The target is a phosphoribosyltransferase domain-containing protein from the Terrabacteria group.

Target sequence: MPFADRVDAGRQLARRVRHLAAPDVVVLGLPRGGVPVAFEVARELGAPLDVIVVRKLGYPFRPELAMGAIGEDGCEVLDRAEVALHGVTDEQVRAVERREREELEARVRRLRGDRQRIDLTARTALIVDDGIATGATAQVACRVARLQGAARVVVAAPVAPASAAEELDAADALVVVESPEPFGAVGRWYRRFEPVTDEEVAALLNA

Starting binder sequence: NDKKNRWHPIELELKDEDGEKTGTITIYLKLNEKRYKKYLEIKEKKGKKSKAIDLEELEELSDGLIPIPSIPKRKR

Predicted complex (target, then binder):
Amino acid sequence: MPFADRVDAGRQLARRVRHLAAPDVVVLGLPRGGVPVAFEVARELGAPLDVIVVRKLGYPFRPELAMGAIGEDGCEVLDRAEVALHGVTDEQVRAVERREREELEARVRRLRGDRQRIDLTARTALIVDDGIATGATAQVACRVARLQGAARVVVAAPVAPASAAEELDAADALVVVESPEPFGAVGRWYRRFEPVTDEEVAALLNA
Amino acid sequence: NDKKNRWHPIELELKDEDGEKTGTITIYLKLNEKRYKKYLEIKEKKGKKSKAIDLEELEELSDGLIPIPSIPKRKR
């Protein structure tokens, strides 16, 4: 196991990415597991830390299949032509989006409280997760960061397969400590991989 | 003229303030054709002894795509 836990992995990542630091960087943890890693990175860089919260929009009749995604401040990622080809009406999209936005806002309150989201306008978004398996969630986060005005988008993780980069068209770069083959699952590369709680995330954002 | 970006794994050599090698990290960059050719030129100059580029070479390749710290003024 190359990493003992997320703190260890975050420190290893942080020491390596410090060479890529710039004054305009905002570190964005993908909740929940990415936030302890992002905390160590933000500390090393002397950069602000926030979370980036996204939710998938599932097809009404096949919710496990994503038709799009949403983020904070009205961000929406949706290919309406493709969605229409699957027979989904605008009314159905709006209904799914409204429900998912309620859930997104509830999660934001649990993690960040009443604090304001850090503005990404013209800045570098450094999106951090504890590992990237397929890149699907990180790709949505990249697109949301772009919609929120980020001038550059970098994804960083302690571990990811080389194939993950292919899913990250919205990113300018992917930075990893380890790219093992075969990859399997993120947790295989950690000795301890306990679930991270909302309370832990909130505490890290307030530190 | 360089309109198509493709992902490439770039191995970056990390050094401390004294210039001592401290490890490597893999950076996947989307490079257009011009920048990819530049990367290949850098690798060719290094030969087979090292596959890692350094921070100055990364700065040339990225041209602002990845934030690269400015070299600070000396603490003199």

All structures and binding effects here are model predictions, and experiments might show something different.

The first step makes L55D and L58I in the binder's second helix, where Leu55 grazes the target's His19 and Leu20, and Leu58 just reaches the same Leu20. In our computational screen, the pair is predicted to weaken binding, so the starting design stays. The variant cannot be placed reliably on the target. A charged aspartate may be unwelcome beside a hydrophobic leucine, though such light contacts explain little.

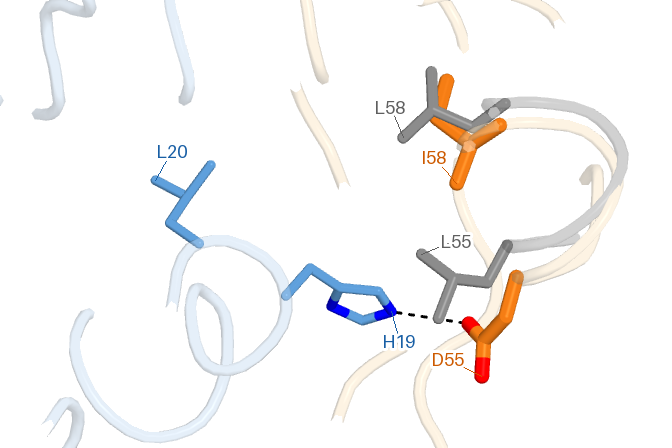
L55D and L58I near target His19 and Leu20, with old side chains in gray, new ones in orange and target residues in blue. Only one of the repeated predictions is pictured each time, with dashes for its possible hydrogen bonds; the text goes by what most predictions agree on, which may be fewer bonds.

The next step combines Y28L, K30I and P69V. Binder Tyr28, on the second strand, rests against target Ala162, Ala165 and Leu174, pairs its backbone with Leu174 and hydrogen-bonds to Ser179. Binder Lys30 bonds to the backbone of target Asp169, and binder Pro69 lies against target His19 and Leu20. There is reason to expect that these mutations make binding much weaker, and they are dropped. No dependable binding mode emerges. Losing the polar groups of both tyrosine and lysine is a plausible cause.

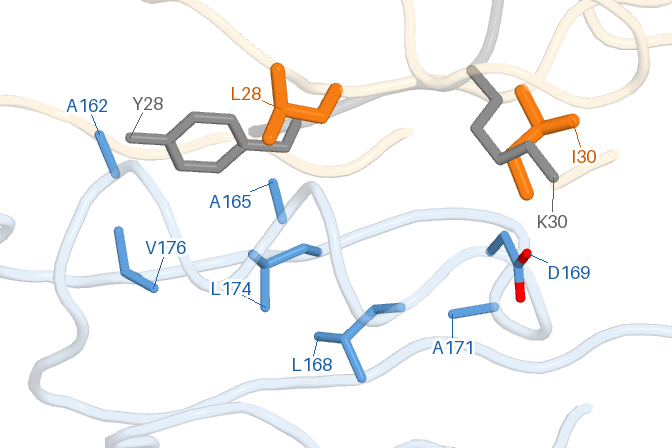
Y28L and K30I, with target residues including Ala162, Ala165, Asp169 and Leu174.

L14I and I66K change the binder's first-strand Leu14, which contacts target Arg16 and His19, and its loop residue Ile66, which covers target Leu20 and Ala173. Compared with the best design so far, they produce looser predicted binding and are not kept. The new contacts are uncertain, but lysine would bring a charge onto a nonpolar patch, probably a greater disturbance than exchanging leucine for its isomer.

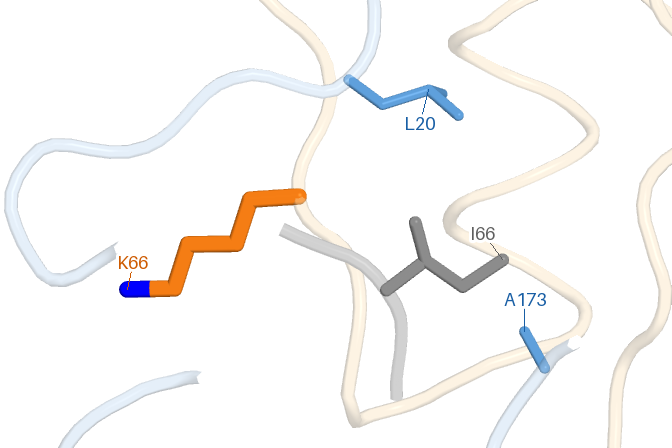
I66K laid onto the earlier design's pose, beside target Leu20 and Ala173.

T26Y, Y28W and P67W introduce large aromatics. Binder Thr26 touches target Val176 and pairs with its backbone, binder Tyr28 does likewise with target Leu174, and binder Pro67 meets target Ala22 and Thr124. The screen predicts weaker binding, and the starting design stands. The modelled complex is too uncertain to show new contacts. The rings may crowd the paired strands, and tryptophan lacks the hydroxyl that likely reaches target Ser179.

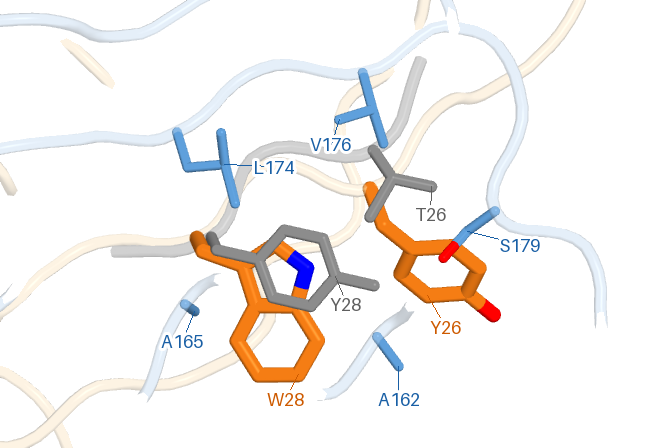
Y28W and T26Y, with target Ala162, Ala165, Leu174, Val176 and Ser179.

L65E and P67I alter the binder's C-terminal loop, where Leu65 brushes target Arg152 and Asp172 and Pro67 sits against target Ala22 and Thr124. There is reason to expect weaker binding from this pair, and it is set aside. With no trustworthy placement, the cause can only be inferred: glutamate could be repelled by target Asp172 despite the nearby arginine, and removing proline could slacken the loop.

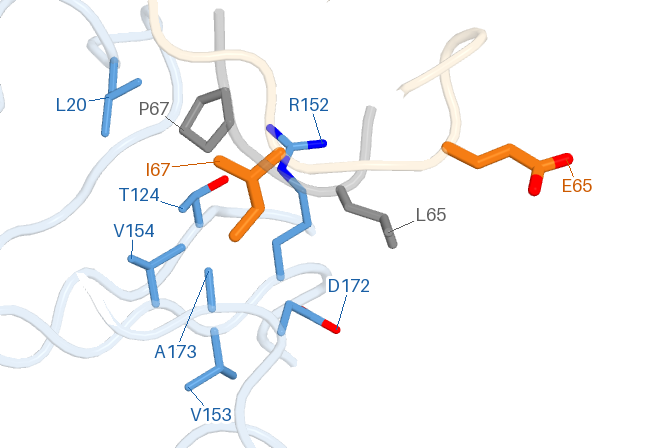
P67I and L65E laid onto the earlier design's pose, with target residues including Thr124, Arg152 and Asp172.

W7R, I25D and I27V involve both binder strands. Binder Trp7 hydrogen-bonds to the backbone of target Ala165 and nestles among that residue, Leu168, Ala171, Asp172 and Ala173. Binder Ile25 contacts target Arg16, Val175 and Val176, and binder Ile27 contacts target Leu20 and Val175. Against the best design so far, the mutations produce far looser computed binding and are discarded. The variant finds no convincing position, probably because two charges replace side chains that cover largely hydrophobic surface.

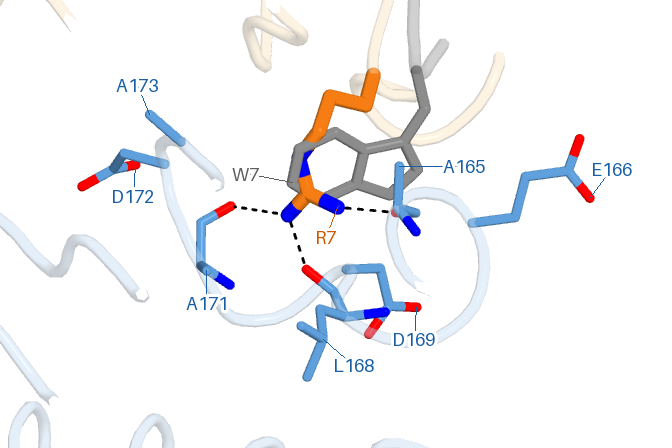
W7R among target residues including Ala165, Leu168, Ala171, Asp172 and Ala173.

D18N, P69K and K75I all fall in binder loops. Of the original residues only Pro69 consistently touches the target, at His19 and Leu20. In our computational screen, the set is predicted to strengthen binding, and it becomes the best design so far. Binder Lys69 pairs its backbone with target His19 and leans on Ala21, while binder Lys30 gains a hydrogen bond to the backbone of target Ala171. Proline has no amide hydrogen to donate, so the benefit may come from the backbone more than the charge, although the three mutations are not separated.

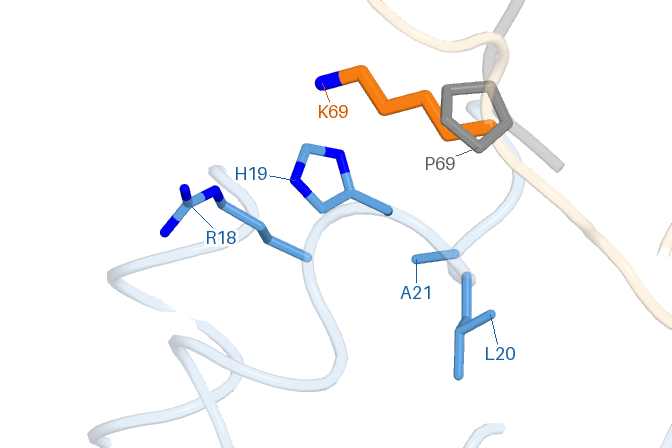
P69K beside target Arg18, His19, Leu20 and Ala21.

G64H, I68M and K69E follow. Binder Gly64 lightly touches target Arg152, binder Ile68 skims target His19 and Leu20, and binder Lys69 holds the contacts just described. There is reason to expect that the combination makes binding much weaker, and it is not carried forward. Its contacts cannot be assigned. Glutamate can still donate a backbone hydrogen bond, so the trouble may be its reversed charge, or the loss of a glycine that lets the loop turn.

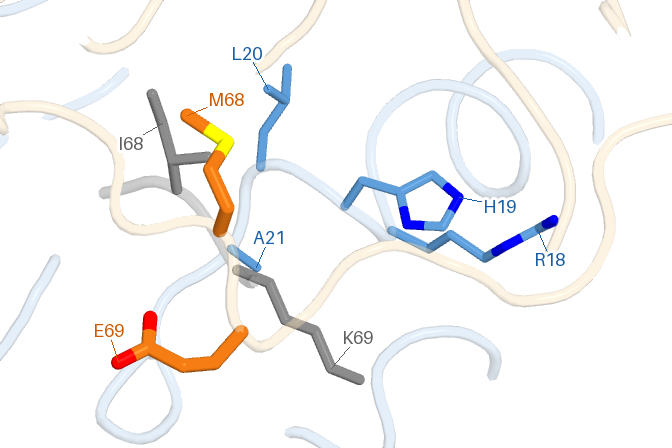
K69E and I68M laid onto the earlier design's pose, with target Arg18, His19, Leu20 and Ala21.

The next step makes W7F, P9G and I71V. Binder Trp7 bonds to the backbone of target Ala165 and contacts Ala165, Leu168, Ala171 and Ala173, while binder Pro9 and Ile71 have no lasting contacts. Compared with the best design so far, the mutations produce tighter predicted binding, and all are kept. Binder Phe7 gives up the hydrogen bond but retains target Ala165, Leu168 and Ala173. Binder Val71 grazes target His19, binder Lys30 settles against target Asp169, and binder Gly9 makes no regular contact. A smaller ring appears sufficient for this patch, and removing proline may relax the strand.

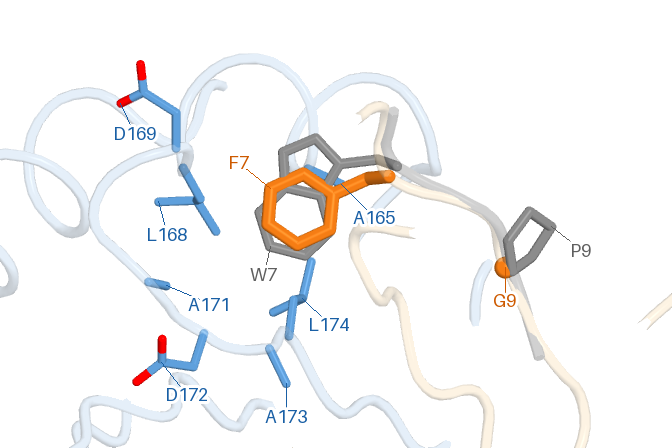
W7F and P9G, with target residues including Ala165, Leu168 and Ala173.

L12N, L58V and L65F replace three binder leucines. Leu12 and Leu58 only just reach target Leu20, and the backbone of Leu65 now hydrogen-bonds to target Arg152. The screen predicts a large loss of binding, so the previous design stays. No reliable complex is obtained, and the old contacts hardly account for the size of the loss. Asparagine in a strand and valine in a helix may destabilize the binder's own fold.

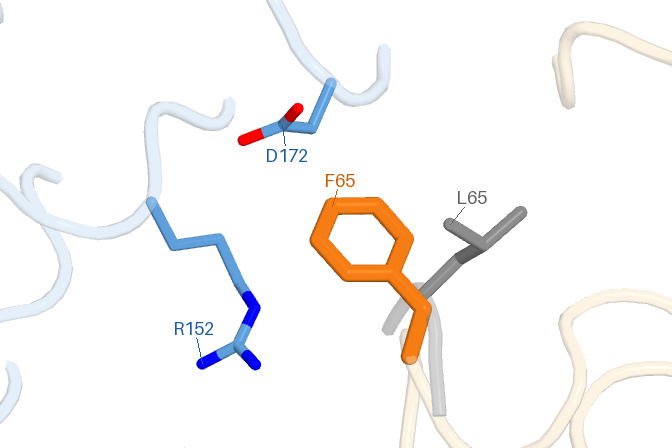
L65F laid onto the earlier design's pose, beside target Arg152 and Asp172.

E33D and L58F change one residue in each binder helix. Glu33 has no persistent target contact, and Leu58 brushes target Leu20. There is reason to expect that the pair makes binding stronger, and both are carried forward. Neither new residue steadily touches the target, yet the interface shifts. Binder Ile68 closes on target His19, binder Lys69 adds a backbone hydrogen bond to that histidine, and binder Val71 reaches target Arg18. Binder Ile25, Ile27 and Pro67 lose contact with target Val176, Leu20 and Ala22, respectively. The effect seems indirect, perhaps through internal packing that repositions the loop.

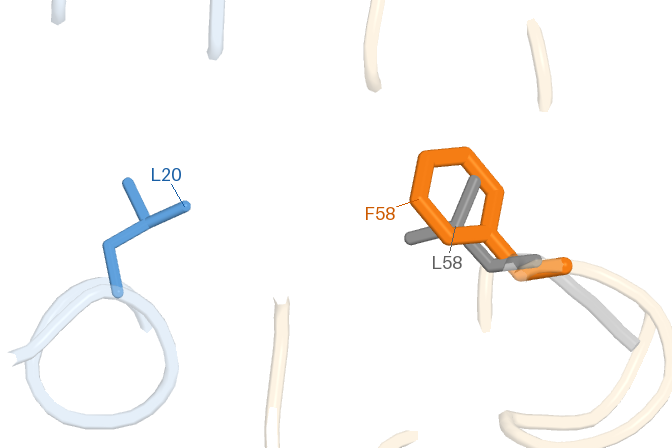
L58F, shown with target Leu20.

L14I, I27P and Y28L return to the binder's strands. Leu14 lies against target Arg16 and His19, Ile27 against target Val175, and Tyr28 spans target Ala162, Ala165, Leu174 and Ser179. Relative to the best design so far, they produce far looser modelled binding and are rejected. The variant has no well-defined placement. Proline is likely to distort the strand that pairs with the target, and leucine supplies neither tyrosine's ring nor its hydroxyl.

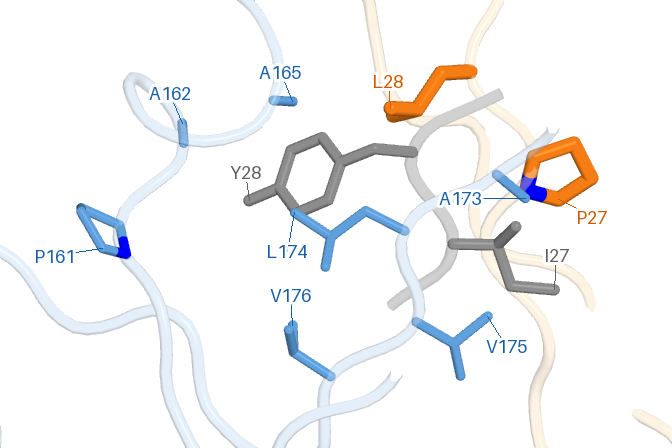
Y28L and I27P laid onto the earlier design's pose, with target residues including Ala162, Ala165, Leu174 and Val175.

L14I is next paired with Y28E, again changing the binder leucine beside target Arg16 and His19 and the tyrosine that bonds to target Leu174 and Ser179. In our computational screen, this is predicted to weaken binding greatly, and neither mutation is kept. New contacts are unresolved, but glutamate would put a charge against the nonpolar target residues Ala162, Ala165 and Leu174. A contribution from L14I cannot be excluded.

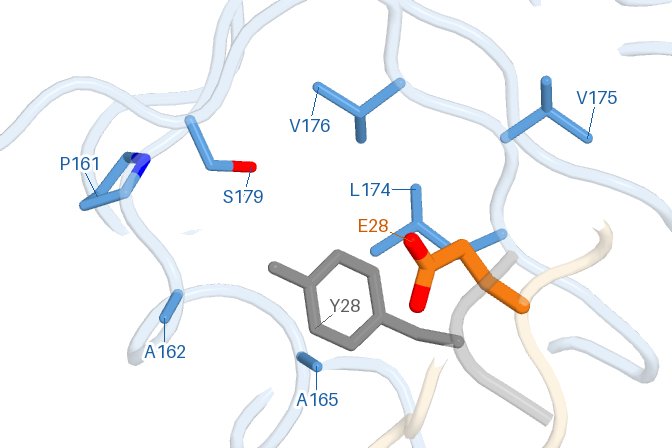
Y28E, with target residues including Ala162, Ala165, Leu174 and Ser179.

I25E and I27Y replace the two binder isoleucines that meet target Val175, the first of which also touches target Arg16. There is reason to expect much weaker binding, and the best design so far is unchanged. No credible bound arrangement appears. Glutamate could in principle pair with the arginine, but lost hydrophobic cover or a tyrosine too bulky for the space may outweigh that.

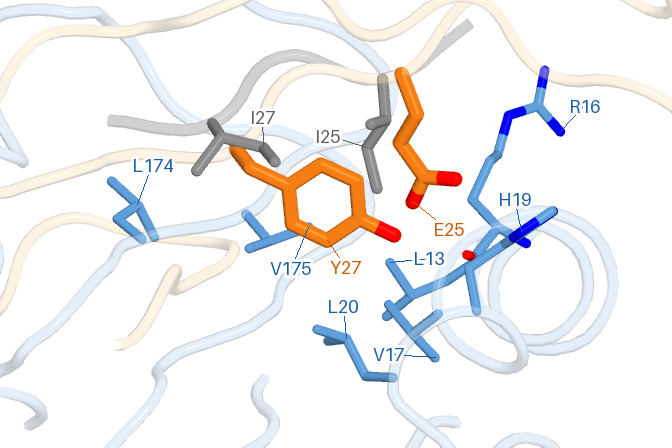
I27Y and I25E laid onto the earlier design's pose, with target residues including Arg16, Leu20 and Val175.

F7Y, L14N and Y28M come next. Binder Phe7 rests on target Ala165, Leu168 and Ala173, binder Leu14 on target Arg16 and His19, and binder Tyr28 on the patch around target Leu174. Compared with the best design so far, the set produces far looser predicted binding and is dropped. Its position on the target is uncertain. Methionine removes a ring and a hydroxyl, while the other two mutations add polarity at packing sites, and any of these could contribute.

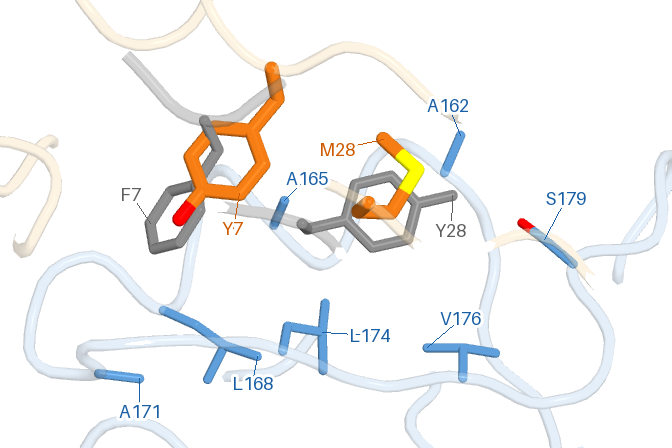
Y28M and F7Y, with target residues including Ala165, Leu168, Leu174 and Ser179.

E20N and I68M change two binder loop residues: Glu20, which has no sustained target contact, and Ile68, which now sits against target His19 and Leu20. The screen predicts stronger binding, and both are adopted. Binder Met68 keeps the same partners, and binder Asn20 acquires none. Nearby, binder Leu65 meets target Asp172 and binder Pro67 regains target Ala22. Flexible methionine may let the loop seat more closely, though E20N could share the credit. The earlier loss involving I68M therefore probably reflects G64H, K69E or the different background.

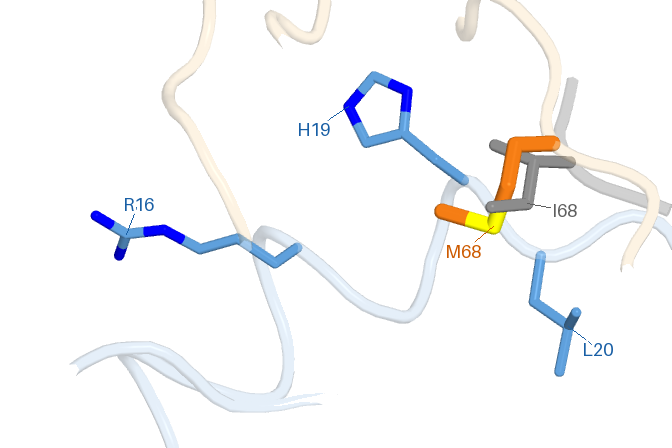
I68M beside target Arg16, His19 and Leu20.

I25K and I27V change binder Ile25, against target Arg16 and Val175, and binder Ile27, against the same valine. There is reason to expect that they make binding much weaker, and they are not retained. The variant cannot be positioned with confidence. Lysine could repel the arginine, but since acidic replacements also accompany large losses, giving up a hydrophobic side chain is the more consistent explanation. Each of those steps also changes binder Ile27, so the two positions cannot be judged apart.

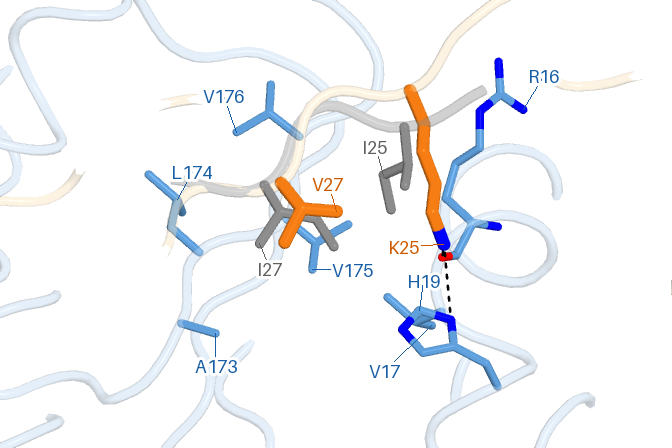
I25K and I27V, with target residues including Arg16, Val175 and Val176.

The best design overall carries W7F, P9G, D18N, E20N, E33D, L58F, I68M, P69K, I71V and K75I. It is predicted to bind far better than the starting design, and its interface is modelled with confidence.

Final binder sequence: NDKKNRFHGIELELKDENGNKTGTITIYLKLNDKRYKKYLEIKEKKGKKSKAIDLEEFEELSDGLIPMKSVPKRIR

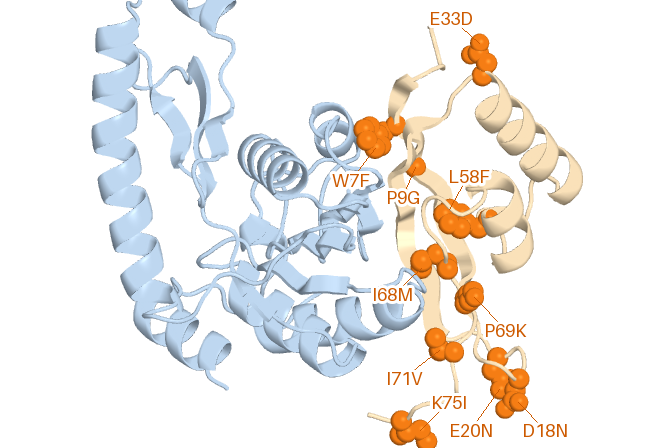
The whole final complex, with the target in pale blue, the binder in pale orange and side chains that differ from the start as orange spheres.

The predictions favor a binder strand that pairs with the target's backbone, here through binder Thr26 and Tyr28 opposite target Val176 and Leu174. They favor keeping tyrosine at binder position 28, where it covers target Ala162 and Ala165 and bonds to Ser179, and isoleucines at 25 and 27 over target Val175. Binder position 7 suits a nonpolar ring against target Ala165 and Leu168, and position 14 a leucine against target Arg16 and His19.

They also favor a binder loop that follows target Arg18 through Ala22, with hydrophobic side chains at binder positions 68 and 71, proline at 67, and a residue with a free backbone amide, such as lysine, at 69. Binder Leu65 and Ile66 extend the nonpolar contact toward target Asp172 and Ala173. Binder Arg6 and Arg74 form modelled salt bridges with target Glu166 and Glu44, though no step tests them.

Because every step combines mutations, these preferences are inferences. Taken together, the predictions argue against charges at binder positions 25, 28 and 66, an acidic residue at 69, proline or added bulk in the pairing strand, and polar replacements for the binder's leucines at 12, 14 and 55.